Interviewer: The target is the biotin carboxyl carrier protein subunit of bacterial acetyl-CoA carboxylase: MKNYTITVNGNVYDVTVEETGSTPSTASAPRRAAAPAAAAPKAAAPAGAGSIKVEAGAAGKVFKLEAKVGDAVKKGDTLLILEIMKMETPVVAPQDGTVASIDVAVGDSVESGALLATLN

The starting nanobody, numbered sequentially along its chain, is: QVQLQESGGGLVQAGGSLRLSCAASGNIYRINAEGWYRQAPGKERELVAGINSLGTIKYADSVKGRFTISRDNAKNTVYLQMNSLKPEDTAVYYCAVIVFYYGSTVRNKPYWGQGTQVTVSS

Designer: The structures and changes in binding described here are all computed predictions rather than measurements.

Interviewer: What does F100L+N108L do in the binder's CDR3?

Designer: Predicted affinity is lower, so the starting design remains the incumbent. Phe100 rests against target Val92, which Leu100 hardly reaches. Leu108 adds contact with target Val91 but gives up the asparagine's hydrogen bond to the Pro90 backbone. Either loss could matter.

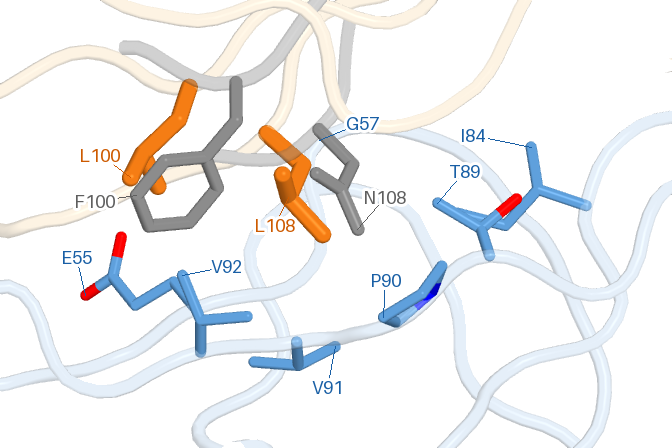
N108L and F100L near target Thr89, Pro90, Val91 and Val92, with old side chains gray, new ones orange and target residues blue. These views use one predicted model apiece and draw its polar contacts as dashes; some don't hold up in repeat predictions, and the text doesn't count them.

Interviewer: And N52Y+V106L, in CDR2 and CDR3?

Designer: That is predicted to bind far worse. In the incumbent, Asn52 hydrogen-bonds to the target's Glu88 backbone, while Val106 sits against target Val54 and Pro94. The variant cannot be placed reliably, so its contacts offer no explanation.

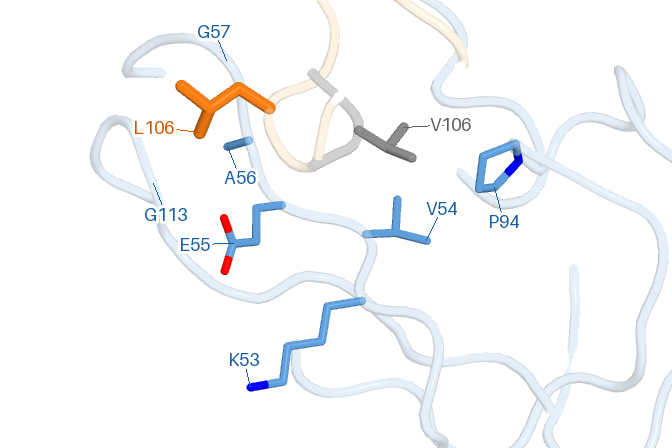
V106L beside target Val54, Glu55 and Pro94.

Interviewer: What about R30I+V106F+N108L?

Designer: The predicted effect is positive, and this becomes the incumbent. In CDR1, Ile30 lies against target Lys75 and Val92, where arginine only grazed the surface. Phe106 reaches target Ile52, Pro94 and Gln95 and adds a backbone hydrogen bond with Lys53. Leu108 trades the bond to target Pro90 for a backbone bond with Glu55. Binder Tyr29 also takes over from Tyr102 against target Lys75 and Pro94. Better nonpolar packing and backbone pairing may explain the gain, but no mutation can be credited alone.

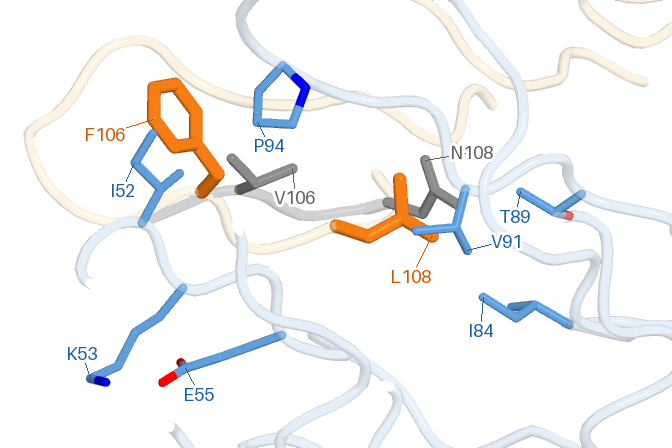
N108L and V106F with target Ile52, Lys53, Glu55, Ile84 and Pro94.

Interviewer: How does Y29D+A33L+F106Y compare with that?

Designer: It is predicted to bind worse. In CDR1, Asp29 loses the tyrosine's hold on target Lys75 and Pro94, and Leu33 keeps target Met87 but loses Thr89. Tyr106 retains only target Pro94. With contacts thinning at every mutated position, the cost may be shared.

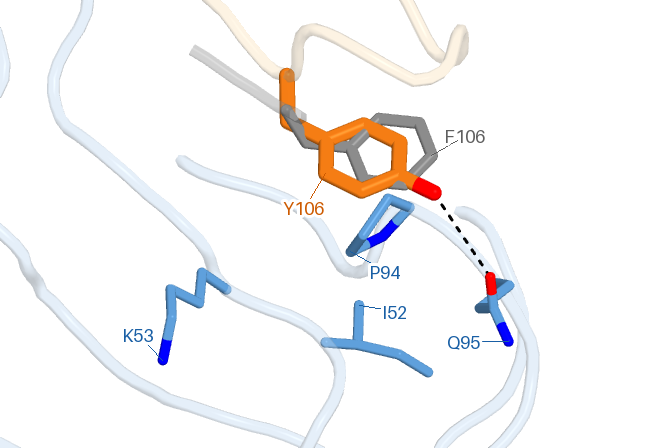
F106Y near target Ile52, Lys53, Pro94 and Gln95.

Interviewer: What happens with N32D+P110V, in CDR1 and CDR3?

Designer: Predicted affinity is much lower. Asn32 hydrogen-bonds to the target's Pro90 backbone, whereas Asp32 merely touches that residue, plausibly because a carboxylate cannot donate to a carbonyl. Val110 keeps the proline's contact with target Met85 but loses Ala58, and binder Tyr29 comes away from target Pro94.

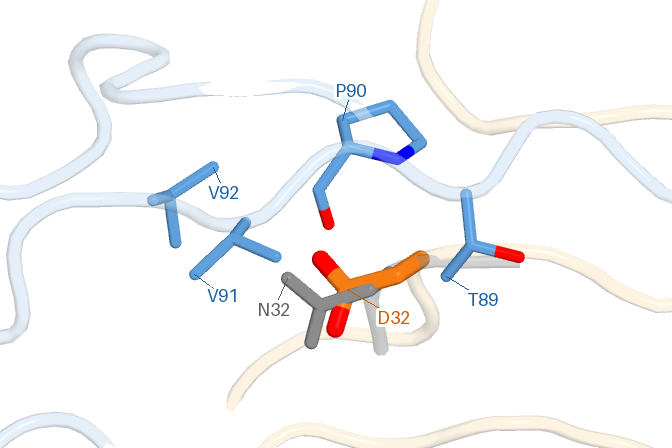
N32D alongside target Thr89, Pro90, Val91 and Val92.

Interviewer: And A33G+N52L+F100S, with a mutation in each CDR?

Designer: The predicted effect is strongly negative, and no trustworthy bound arrangement emerges. The mutations remove a methyl group facing target Met87 and Thr89, an amide by the Glu88 backbone, and a ring covering Val54 and Val92. Together, that may strip away too much support.

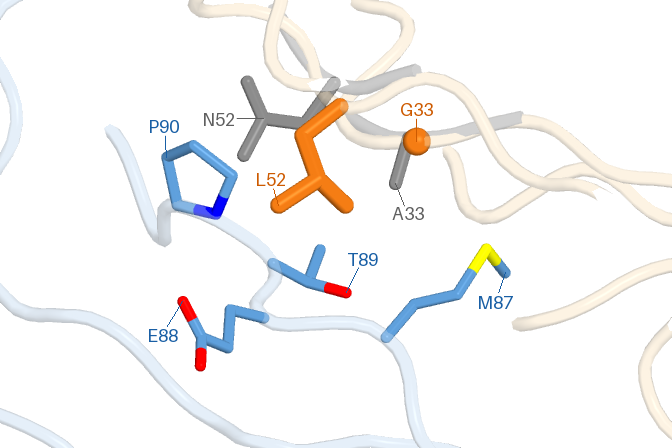
N52L and A33G with target Met87, Glu88, Thr89 and Pro90.

Interviewer: What does F106D do alone?

Designer: It lowers predicted affinity. Asp106 still touches target Pro94 but loses Ile52, Gln95 and the backbone bonds with Lys53 and Glu55. This isolated change suggests that the phenyl ring both covers a nonpolar patch and helps hold CDR3 against the target strand.

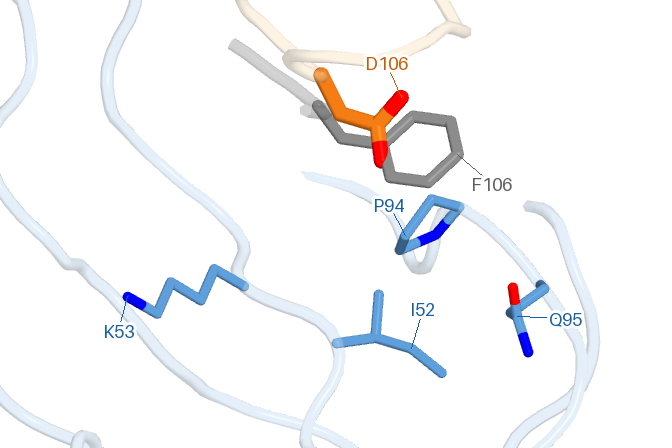
F106D beside target Ile52, Lys53, Pro94 and Gln95.

Interviewer: How does the step with I30Y+N52I turn out?

Designer: The variant is predicted to bind worse. Tyr30 keeps target Val92 but loses Lys75. Ile52 still meets target Pro90, without the hydrogen bond to Glu88. A nonpolar side chain cannot replace that bond, though its share of the cost is unresolved.

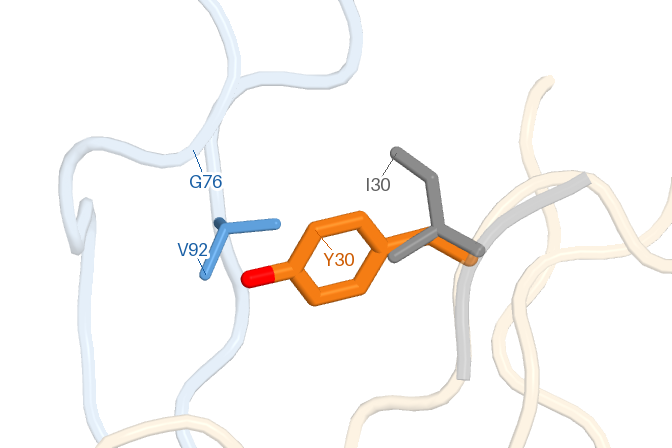
I30Y near target Gly76 and Val92, with the old binder laid onto the new pose.

Interviewer: What about S104P+K109S in CDR3?

Designer: Predicted affinity is higher, and both mutations join the incumbent. Neither serine nor proline at 104 makes lasting contact, and position 109 only brushes target Gly57 before and after. Binder Tyr37 even loses target Met87, so the contacts do not explain the gain. Proline might restrict the loop to a useful shape.

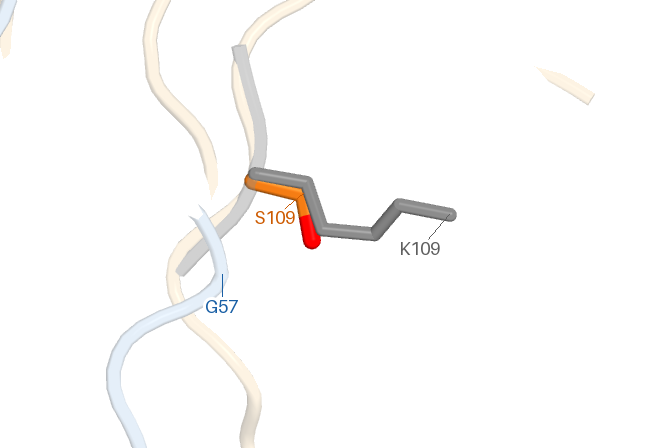
K109S next to target Gly57.

Interviewer: And G35Y, at the end of CDR1?

Designer: It is predicted to bind much worse. Glycine scarcely meets target Met87, while Tyr35 presses against it and hydrogen-bonds to the Glu88 backbone. However, binder Ala33 loses target Met87 and Thr89, and framework Leu47 loses target Lys86. The large ring probably makes its contacts by crowding out existing ones.

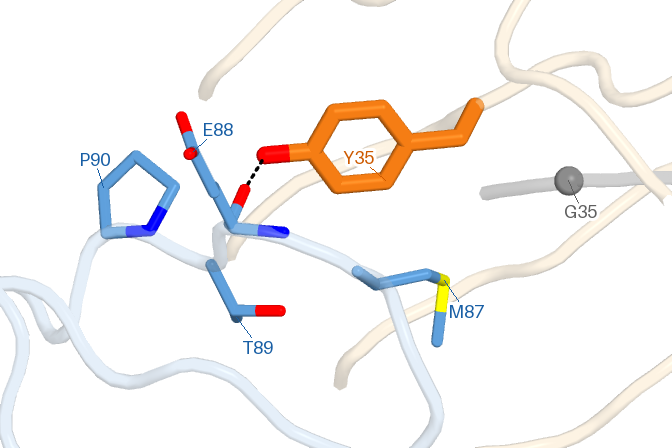
G35Y with target Met87, Glu88, Thr89 and Pro90.

Interviewer: What comes of Y101N in CDR3?

Designer: This one is predicted to bind better and becomes the incumbent. Neither tyrosine nor asparagine consistently touches the target here, so the contacts leave the improvement unexplained.

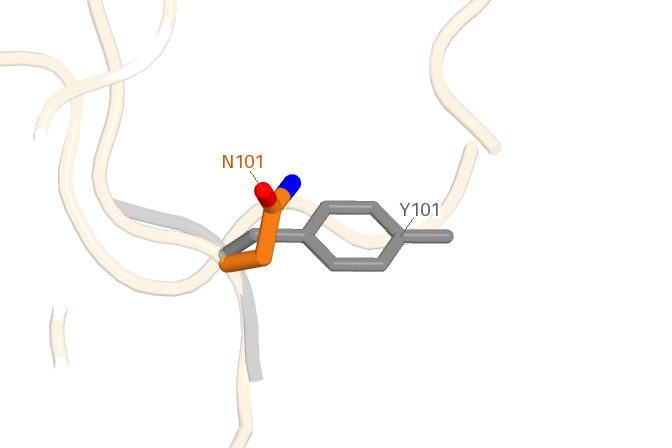
Y101N, with no target residue close enough to be drawn.

Interviewer: How about Y29W+K58F+F106L?

Designer: There is a large negative predicted effect. Trp29 preserves packing against target Lys75 and Pro94 but lacks the hydrogen bond to Pro94. In CDR2, Lys58 bonds to the target's Lys86 backbone, whereas Phe58 finds no stable partner. Leu106 keeps target Glu55 and Pro94 but loses Ile52, Lys53 and Gln95. Hydrophobic replacements seem unable to make up for the missing bonds.

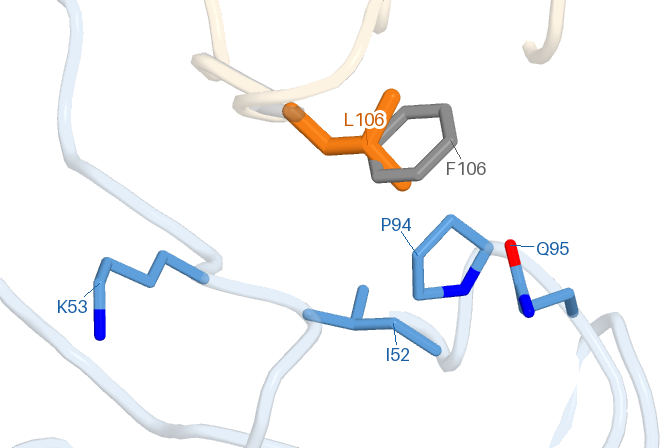
F106L near target Ile52, Lys53, Pro94 and Gln95.

Interviewer: What does I30S do?

Designer: Predicted affinity is lower. Ile30 lies against target Lys75 and Val92, while the small, polar serine only skims Val92. Binder Tyr37 regains target Met87, apparently without compensating. Position 30 seems to need nonpolar bulk of a suitable shape.

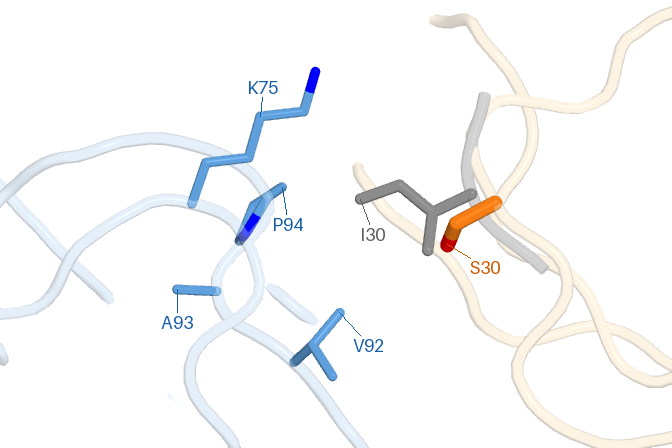
I30S with target Lys75, Val92, Ala93 and Pro94.

Interviewer: And L54F+L108N, which restores the starting residue at 108?

Designer: The pair is predicted to bind far worse. In CDR2, Phe54 extends beyond target Pro90 to Thr78 and Ile81. Asn108 recovers its bond to target Pro90 but loses the Glu55 backbone bond and the leucine's contact with Ile84. Binder Lys58 gains a salt bridge with target Glu83, yet Tyr29 and Ile30 lose target Pro94 and Lys75, respectively. The new contacts may come at the expense of how CDR1 and CDR3 sit.

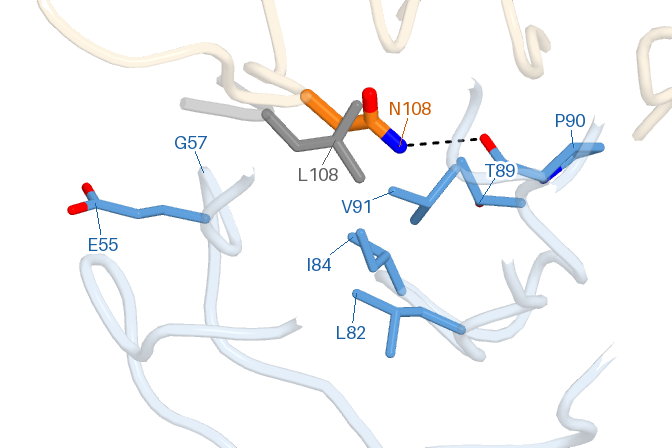
L108N among target Glu55, Gly57, Ile84 and Pro90.

Interviewer: What is the effect of Y29E+T105I?

Designer: The predicted effect is negative. Glu29 forms a salt bridge with target Lys75 but gives up the tyrosine's packing and hydrogen bond at Pro94. In CDR3, Ile105 touches target Glu55 as threonine did. Charge pairing seems a poor exchange for the Pro94 contacts, although T105I could also contribute.

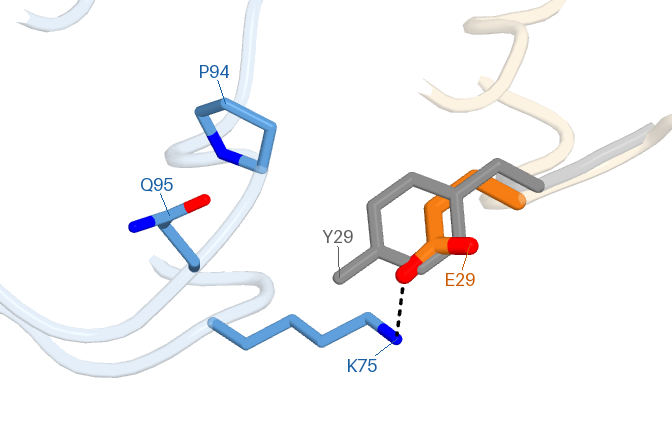
Y29E beside target Lys75, Pro94 and Gln95.

Interviewer: Which design comes out best overall?

Designer: The incumbent carrying R30I+Y101N+S104P+V106F+N108L+K109S is predicted to bind far better than the start, with a confidently modelled interface. Its sequence is: QVQLQESGGGLVQAGGSLRLSCAASGNIYIINAEGWYRQAPGKERELVAGINSLGTIKYADSVKGRFTISRDNAKNTVYLQMNSLKPEDTAVYYCAVIVFNYGPTFRLSPYWGQGTQVTVSS

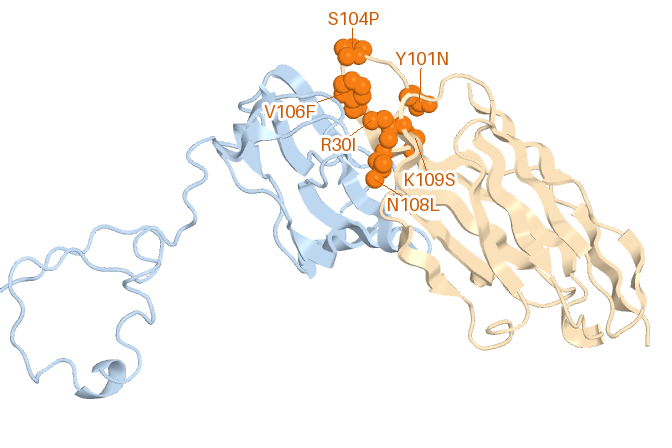
The whole final complex, with the target pale blue, the binder pale orange and side chains that differ from the start as orange spheres.

Interviewer: So what does this target want from a binder?

Designer: The predictions favor hydrogen bonds to the target's exposed backbone, surrounded by well-fitted nonpolar packing. Binder Tyr29, Asn32, Tyr37, Asn52 and Lys58 offer polar groups to the backbone of target Pro94, Pro90, Met85, Glu88 and Lys86, respectively. In CDR3, Phe106 and Leu108 pair their own backbone with the target's Lys53 to Gly57 stretch, and binder Arg107 forms a salt bridge with target Glu55.

For packing, single mutations support a hydrophobic side chain such as isoleucine at binder position 30 and phenylalanine at 106. Binder Phe100 covers target Val54 and Val92, while Ala33, Leu47, Ile98, Pro110 and Trp112 gather around target Met85 and Met87. Asn101 and the Pro104 and Ser109 pair are also favored in the binder, for reasons the contacts do not reveal.

The predictions argue against a bulky ring at binder position 35, a small polar residue at 30 and a negative charge at 106. They also disfavor replacing the hydrogen-bonding residues at 29, 32, 52 and 58, though that evidence comes from combined mutations. Keeping the established contacts together is predicted to serve better than adding new ones that displace them.